Changing a nanobody against a HicA family toxin

The target was a type II toxin-antitoxin system HicA family toxin from Prevotella intermedia.

Target sequence: MFAYMWHLCYLCIVDKTKEFFKFMKYNQLYKELRKAGCLLTQHGAEHDEWSNPSTGAKIRIPRHGSHEVKTGLLKKIYKVLLGQ

Starting nanobody, numbered sequentially along the chain: EVQLLESGGGLVQPGGSLRLSCAASGRTSSDFLLAWFRQAPGKERELVSEIDDDGNLYYADSVKGRFTISRDNSKNTLYLQMNSLKPEDTAVYYCNALDQRGDSLQEYWGQGTLVTVSS

Predicted structure:
């Protein structure tokens, strides 16, 4: 499924992904991580631990709900938790 | 400051239906993300369905077309209507609320209600 979606609409998907990452807020990031199978596993003072139980991957993410996620950090989170 | 209590679990035959309820006590608002998770024996918790703060609905692929999430804000209650149940739906079902107001990210869990689908 994922590979076929990638081939069928590569340019459209890439464009929407760039726009999506450019303006993603932390609150939206948290929703997307939960839908992707990740869980909030530890609550910290300024950062929370998010985990992908299917792979065991973990990363600490700032608690900044209404703030935009910088693109570099967003790419790192997706790479660490989702292999993307 | 929010307490969640699930009910409606039980033993049902494949193809049957159950309706889960989650009563919330304490302050809640439409800004909470409300969700059902489930955990089968020996597996990790997984998100089943969610109503987000904009009212958008999410369903895991494994339950789409069979489960319906809804809420009644006047009663502070979240529901999960489960139809066409399969043995693979056997799990403890947990109600979940996530408070995203401001920069909070306070998460609340119920104690769970057991659903067993077996012939």
């Amino acid at each position: 499924m994922f590979a076929y979606m990638w081939h069928l609409c590569y340019l459209c998907i890439v464009d929407k992904t760039k726009e999506f990452f450019k303006f993603m807020k932390y609150n939206q990031l948290y929703k997307e991580l939960r839908k992707a199978g990740c869980l909030l596993t530890q609550h910290g003072a300024e950062h929370d631990e998010w985990s992908n139980p299917s792979t065991g991957a973990k990363i600490r993410i700032p608690r900044h709900g209404s703030h935009e996620v910088k693109t570099g950090l967003l790419k790192k989170i997706y790479k660490v938790l989702l292999g993307q | 400051e929010v307490q969640l209590l699930e009910s409606g679990g039980g033993l049902v035959q494949p193809g049957g239906s159950l309706r889960l309820s989650c009563a919330a006590s304490g302050r809640t608002s439409s800004d909470f993300l409300l969700a059902w998770f489930r955990q089968a024996p020996g597996k990790e918790r997984e998100l089943v369905s969610e109503i987000d703060d904009d009212g958008n609905l999410y369903y895991a692929d494994s339950v789409k077309g069979r489960f319906t999430i809804s809420r009644d804000n006047s009663k502070n209650t979240l529901y999960l209507q489960m139809n066409s149940l399969k043995p693979e739906d056997t799990a403890v079902y947990y109600c979940n609320a996530l408070d995203q107001r401001g920069d909070s990210l306070q998460e609340y869990w119920g104690q769970g209600t057991l659903v067993t689908v077996s012939s």

All structures and binding effects described here were computed, not measured.

1. The first variant combined L33F, D52E, L98Y and E107D. The binder's Leu33 and Asp52 had rested against target Lys31, with Asp52 forming a salt bridge, while Leu98 packed against target Arg34 and Glu107 paired with its charge. Association was predicted to be strongly disfavored relative to the parent, here the starting design. No reliable pose emerged. Both acids kept their charge but changed their reach, which, along with the bulkier rings, may have spoiled the fit.

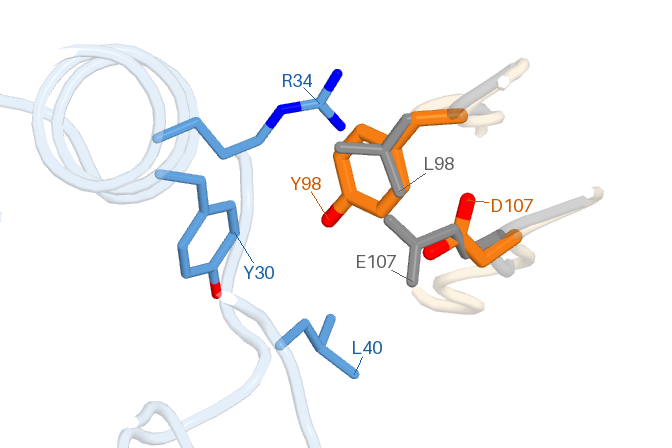
E107D and L98Y are overlaid on the parent's pose near target Tyr30, Arg34 and Leu40, with old side chains gray, new ones orange and target residues blue. Here and below, any dashes link polar atoms that lie close in one sampled model; the text follows the consensus of the predictions, so the two can differ.

2. D53R, N96Q, D103Y and E107Y came next. The binder's Asp53 and Glu107 had formed salt bridges with target Lys31 and Arg34, Asn96 had hydrogen-bonded to Arg34, and Asp103 had met target His64 and the Gly65 backbone. Here the changes sharply lowered predicted binding, and the complex could not be modelled with confidence. Removing several acids while adding an arginine probably suited this positively charged surface poorly.

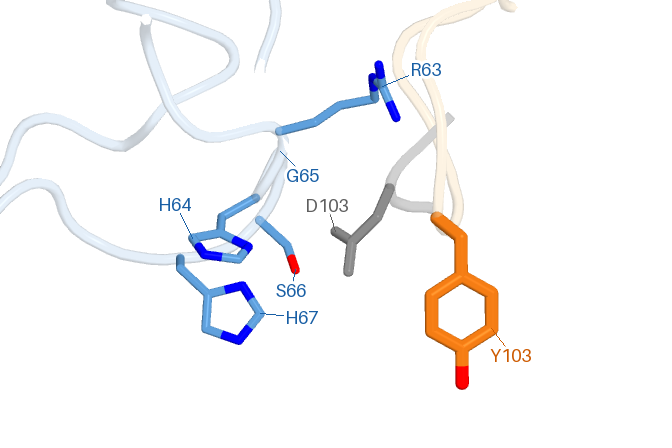
D103Y is overlaid on the parent's pose beside target Arg63, His64 and Gly65.

3. This variant carried D54G, N96D, L98V and S104N. The binder's Asn96 and Leu98 had engaged target Arg34, Ser104 had grazed target Arg63, and Asp54 had no steady partner. If tested, it was expected to come out far behind the parent. Its placement was uncertain. An aspartate near arginine looks attractive, but any benefit may have been outweighed by the shorter valine or a more flexible CDR2 loop.

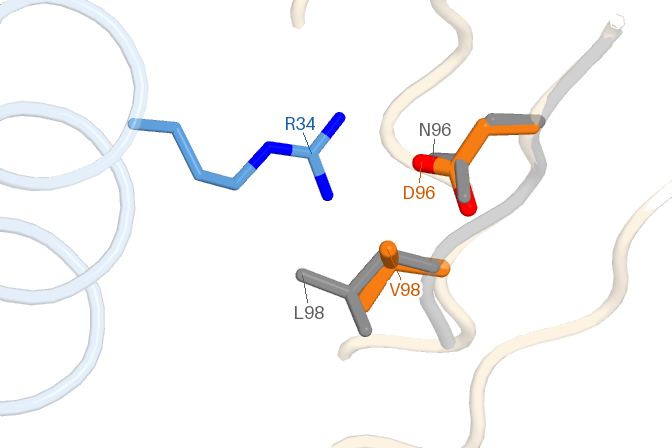
L98V and N96D are overlaid on the parent's pose at target Arg34.

4. L33V, D54G and Y58K altered the binder's Leu33, which lay against target Lys31, the unengaged Asp54, and Tyr58, which lay against target Lys35. The variant was predicted to bind much less avidly than the parent and had no trustworthy pose. A tyrosine ring can shelter a lysine's hydrocarbon stem, whereas a second lysine might repel its charged tip.

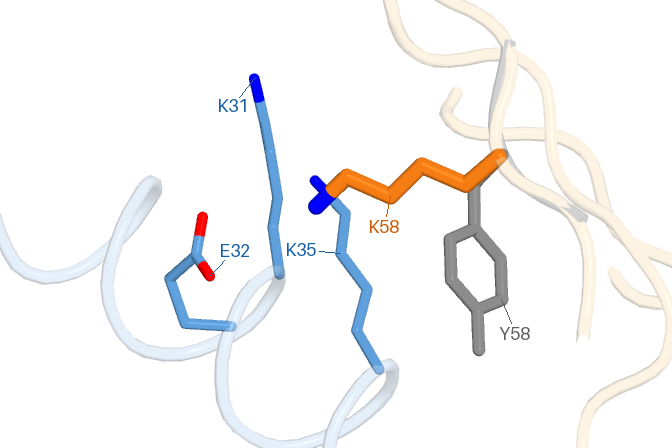
Y58K is overlaid on the parent's pose near target Lys31, Glu32 and Lys35.

5. R101S and E107N replaced the binder's Arg101, which had no steady target contact, and Glu107, a salt-bridge partner of target Arg34. With these changes, the complex was predicted to be more stable, and the variant became the parent. Ser101 stayed clear of the target, and Asn107 only brushed Arg34 and Leu40. Elsewhere, the binder's Asp54 gained a salt bridge to target Lys31, and the Asp103 backbone hydrogen-bonded to target Arg63. The Glu107 bridge thus seemed dispensable, perhaps because removing Arg101 offset the lost negative charge.

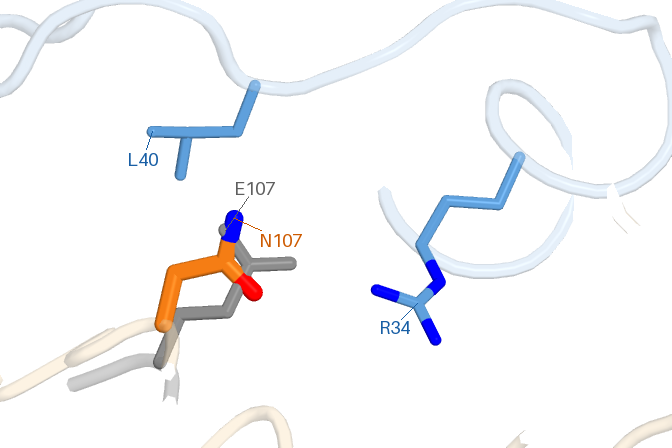
E107N is shown beside target Arg34 and Leu40.

6. N96T, L98F, L105H and Q106F all fell in CDR3. The binder's Asn96 and Leu98 had contacted target Arg34, Leu105 had nestled against target Tyr30, Leu40 and Arg63, and Gln106 had skimmed target His43. Modelled association was heavily disfavored relative to the parent, with no dependable pose. Polar histidine may have been a poor substitute for leucine on that partly hydrophobic patch, although the other changes could also be responsible.

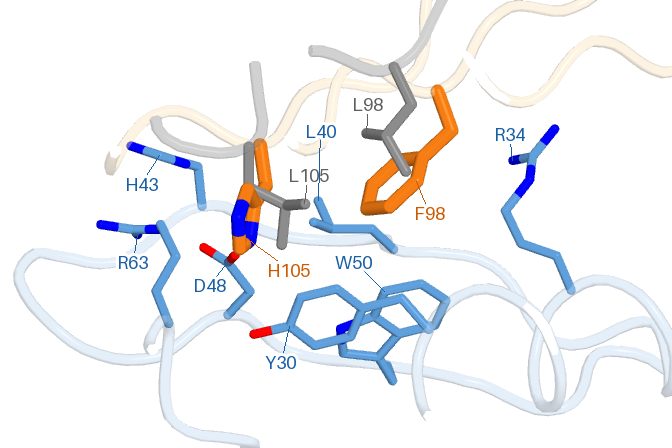
L105H and L98F are shown among target Tyr30, Arg34, Leu40 and Arg63.

7. E50W, L98E and D103Y replaced the binder's Glu50, salt-bridged to target Arg34, Leu98, packed against that arginine, and Asp103, whose backbone bonded to target Arg63. Here predicted binding fell steeply, and no convincing complex formed. Tryptophan may have crowded Arg34, and glutamate could not be expected to reproduce leucine's nonpolar packing.

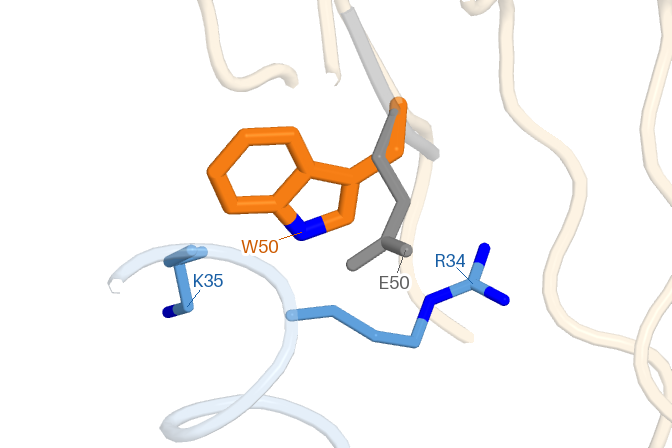
E50W is overlaid on the parent's pose near target Arg34 and Lys35.

8. L33Y, D53W and L105A changed the binder's Leu33 and Asp53, both partners of target Lys31, and Leu105, which contacted target Tyr30, Leu40 and Arg63. In a test, this variant was expected to trail the parent by a wide margin. Its position was unresolved. Alanine probably left empty space where leucine had fitted, while the large rings may have crowded Lys31.

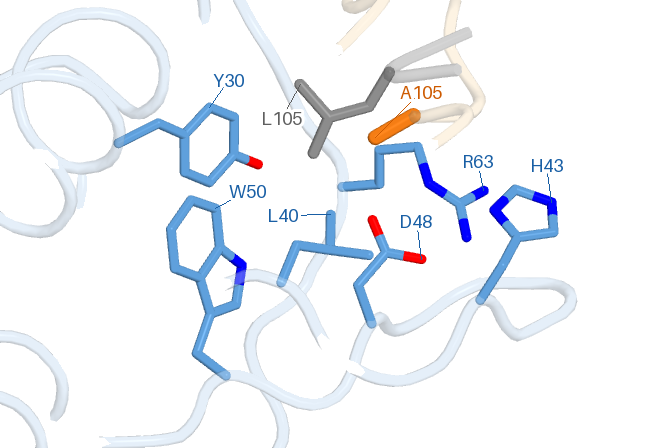
L105A is shown with target Tyr30, Leu40 and Arg63.

9. D53S, Q100L, S104P and Q106R were made together. The binder's Asp53 had paired with target Lys31, Gln100 had hydrogen-bonded to and packed against target Asn27, Ser104 had grazed target His43 and Arg63, and Gln106 had grazed His43. The variant was predicted to bind about as well as the parent, which was retained. Leu100 kept only the packing on Asn27, and Arg106 still brushed His43. Ser53 and Asp54 no longer bridged to Lys31, and Asp52 lost its packing there. Pro104 now leaned on Arg63, while Asp103 traded its backbone bond to that arginine for a salt bridge. Gains and losses apparently balanced.

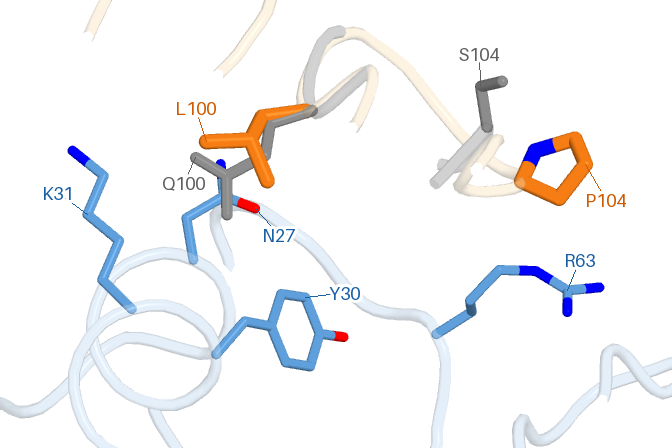
Q100L and S104P are shown near target Asn27, Tyr30, Lys31 and Arg63.

10. E50R and Q100I replaced the binder's Glu50, paired with target Arg34, and Gln100, bonded to target Asn27. With both acquired, the complex was expected to be far less stable, and no reliable pose was found. Charge reversal beside Arg34 was the likelier cause, since the previous variant had tolerated a nonpolar residue at 100, though isoleucine's branching may also have mattered.

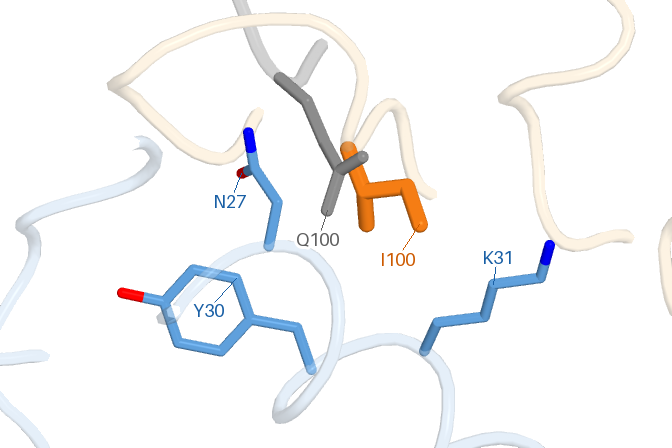
Q100I is shown near target Asn27, Tyr30 and Lys31.

11. D52E, D54N and L105W altered the binder's Asp52 and Asp54, both salt-bridged to target Lys31, and Leu105, seated against target Tyr30, Leu40 and Arg63. Computed association was strongly disfavored relative to the parent, and the arrangement was uncertain. Tryptophan may have been too large for the leucine's place, and the longer acid at 52 may have missed Lys31.

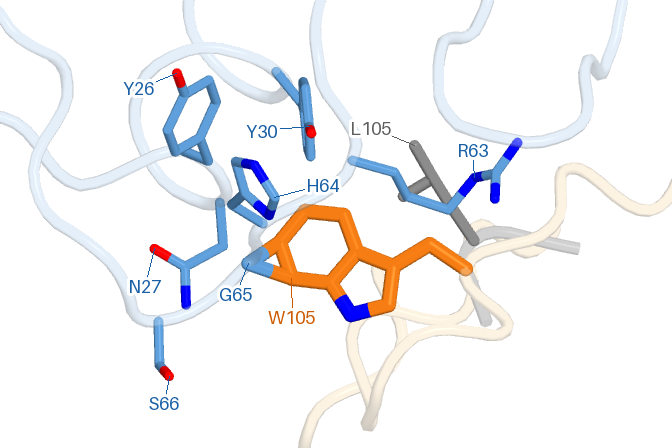
L105W is shown near target Asn27, Tyr30, Arg63 and His64.

12. D53Q, Q100W, S104Y and Q106H came next. The binder's Asp53 had paired with target Lys31, Gln100 had bonded to target Asn27, Ser104 had skimmed target His43 and Arg63, and Gln106 had skimmed His43. Here the changes raised predicted binding, making this the new parent. Trp100 hydrogen-bonded to Asn27 and spread across it and target Tyr30, Arg63 and Gly65. Tyr104 packed against His43 and Arg63, and the binder's Phe32 settled onto Asn27, Tyr30 and Lys31. Gln53 and His106 had no steady partners, Asp54 lost its salt bridge, and Leu105 left Arg63. Broader aromatic packing plausibly outweighed those losses.

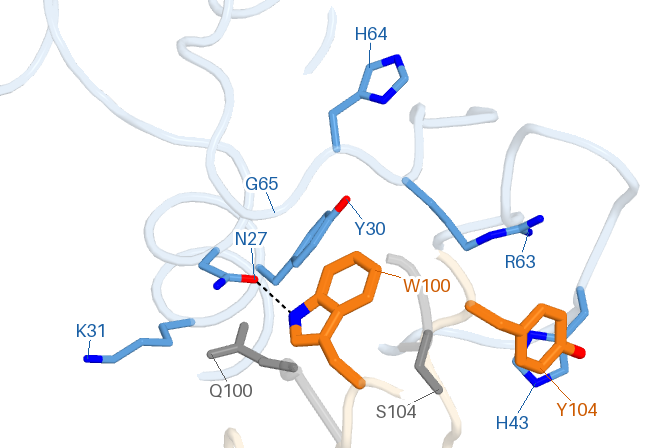
Q100W and S104Y are shown with target Asn27, Tyr30, His43 and Arg63.

13. W100L and H106R replaced the binder's Trp100, which spanned target Asn27, Tyr30, Arg63 and Gly65, and the unengaged His106. If tested, the variant was expected to fall far behind the parent. Leu100 reached only Asn27, Arg106 grazed target His43, and the binder's Phe32 lost its packing. Gln53 gained a hydrogen bond to target Lys31, and Leu105 returned to Arg63. Lost packing or added positive charge may have hurt, but both new residues had been tolerated in variant 9, so any penalty seemed to depend on their surroundings.

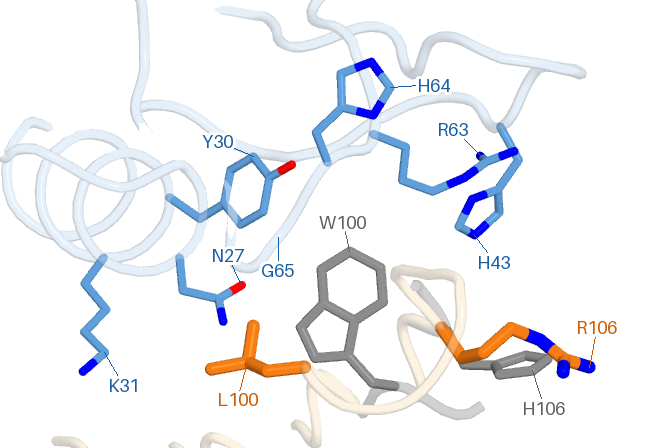
W100L and H106R are shown near target Asn27, Tyr30, His43 and Arg63.

14. N96L and Y104K changed the binder's Asn96, hydrogen-bonded to target Arg34, and Tyr104, packed against target His43 and Arg63. The variant was predicted to bind far less avidly than the parent, with no credible pose. Leucine's side chain cannot accept a hydrogen bond, and lysine may have been repelled by Arg63.

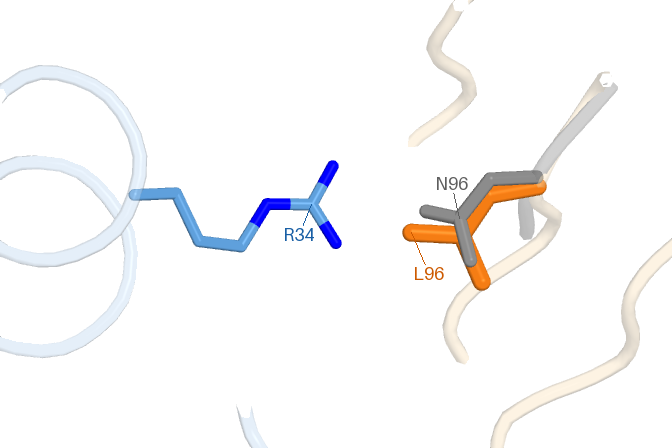
N96L is overlaid on the parent's pose at target Arg34.

15. Q53S, W100L and Y104S replaced the binder's unengaged Gln53, Trp100, which covered target Asn27, Tyr30, Arg63 and Gly65, and Tyr104, which lay against target His43 and Arg63. With these changes, the complex was predicted to be more stable, and the variant became the parent. Leu100 packed against Asn27 and bonded to it through its own backbone. Ser53 stayed free, Ser104 made only glancing contacts, and Phe32 withdrew. The binder's Asp103 and Leu105 now packed on Arg63, and Asp103 bonded to the Gly65 backbone. Smaller side chains may have let CDR3 seat better, though the contacts did not fully explain the gain. W100L had also appeared in variant 13, so its effect could not be judged apart from its companions.

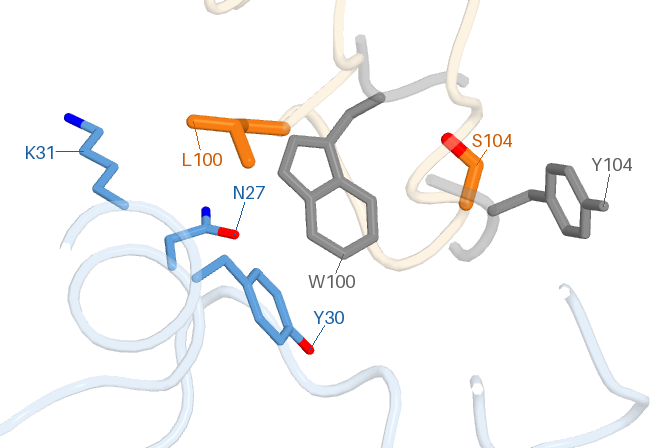
W100L and Y104S are shown with the parent overlaid on the variant's pose, near target Asn27, Tyr30 and Lys31.

16. L33I, A35S, E50K and L100I followed. The binder's Leu33 had touched target Lys31 and Leu100 target Asn27. Ala35 had grazed target Arg34, and Glu50 by now only brushed Lys31, Arg34 and Lys35. Association was predicted to be greatly disfavored relative to the parent, and no firm pose emerged. Lysine at 50 probably faced repulsion from these basic residues, and isoleucine, branching closer to the backbone, may have fitted worse than leucine.

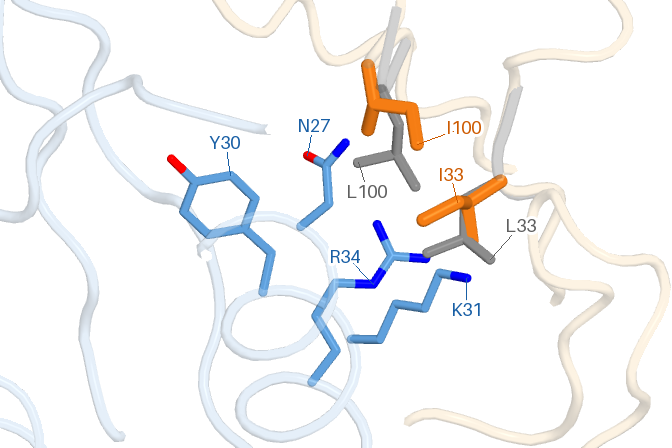
L100I and L33I are overlaid on the parent's pose near target Asn27, Tyr30, Lys31 and Arg34.

17. L98Q and N107P changed the binder's Leu98, packed against target Arg34, and Asn107, in light contact with target Arg34 and Leu40. Here predicted binding dropped sharply, leaving the pose undetermined. Glutamine may have weakened the nonpolar contact, or proline may have distorted the end of CDR3.

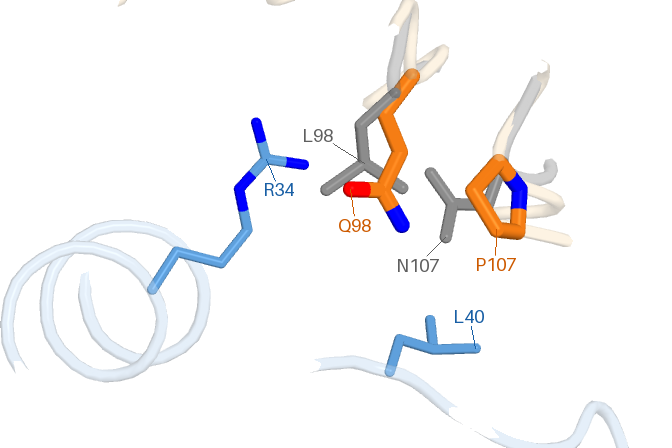
L98Q and N107P are overlaid on the parent's pose beside target Arg34 and Leu40.

The best design overall was variant 15, carrying D53S, Q100L, R101S, Q106H and E107N relative to the start. It was predicted to bind far better than the starting nanobody, with moderate confidence in its modelled interface.

Final sequence: EVQLLESGGGLVQPGGSLRLSCAASGRTSSDFLLAWFRQAPGKERELVSEIDSDGNLYYADSVKGRFTISRDNSKNTLYLQMNSLKPEDTAVYYCNALDLSGDSLHNYWGQGTLVTVSS

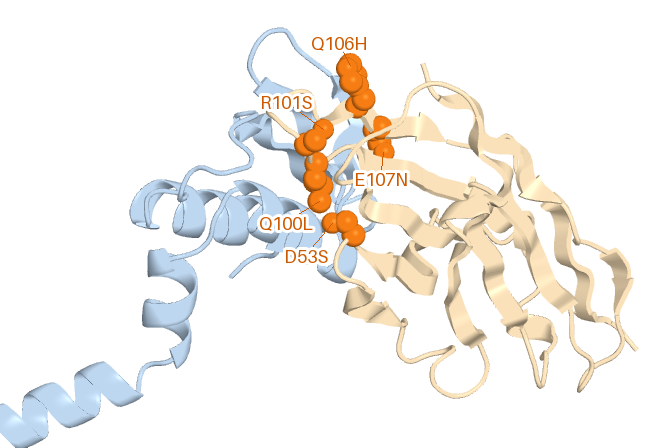
The final complex is shown with the target pale blue, the binder pale orange and the side chains that differ from the start as orange spheres.

The predictions favored a binder that met this target's lysines and arginines with snug packing and a few well-placed polar groups. Target Arg34 was held by a hydrogen bond from the binder's Asn96 and by Leu98, Phe37 and Leu47. Target Lys31 was matched by Leu33 and the short acid Asp52, and target Lys35 by Tyr58 and Leu47. In CDR3, a medium-sized hydrophobic Leu105 suited target Tyr30, Leu40 and Arg63, while Asp103 engaged Arg63 and the Gly65 backbone. Position 100 covered target Asn27 with either leucine or tryptophan, depending on its neighbors, and the salt bridges from binder positions 53 and 107 appeared dispensable.

The predictions argued against positive charge at binder positions 50 and 58, and against changing the size, shape or polarity of Leu33, Glu50, Asp52, Asn96, Leu98, Asp103 or Leu105. Every variant that altered one of these fared far worse, but each carried other changes too, so the warnings apply most firmly to the combinations tried.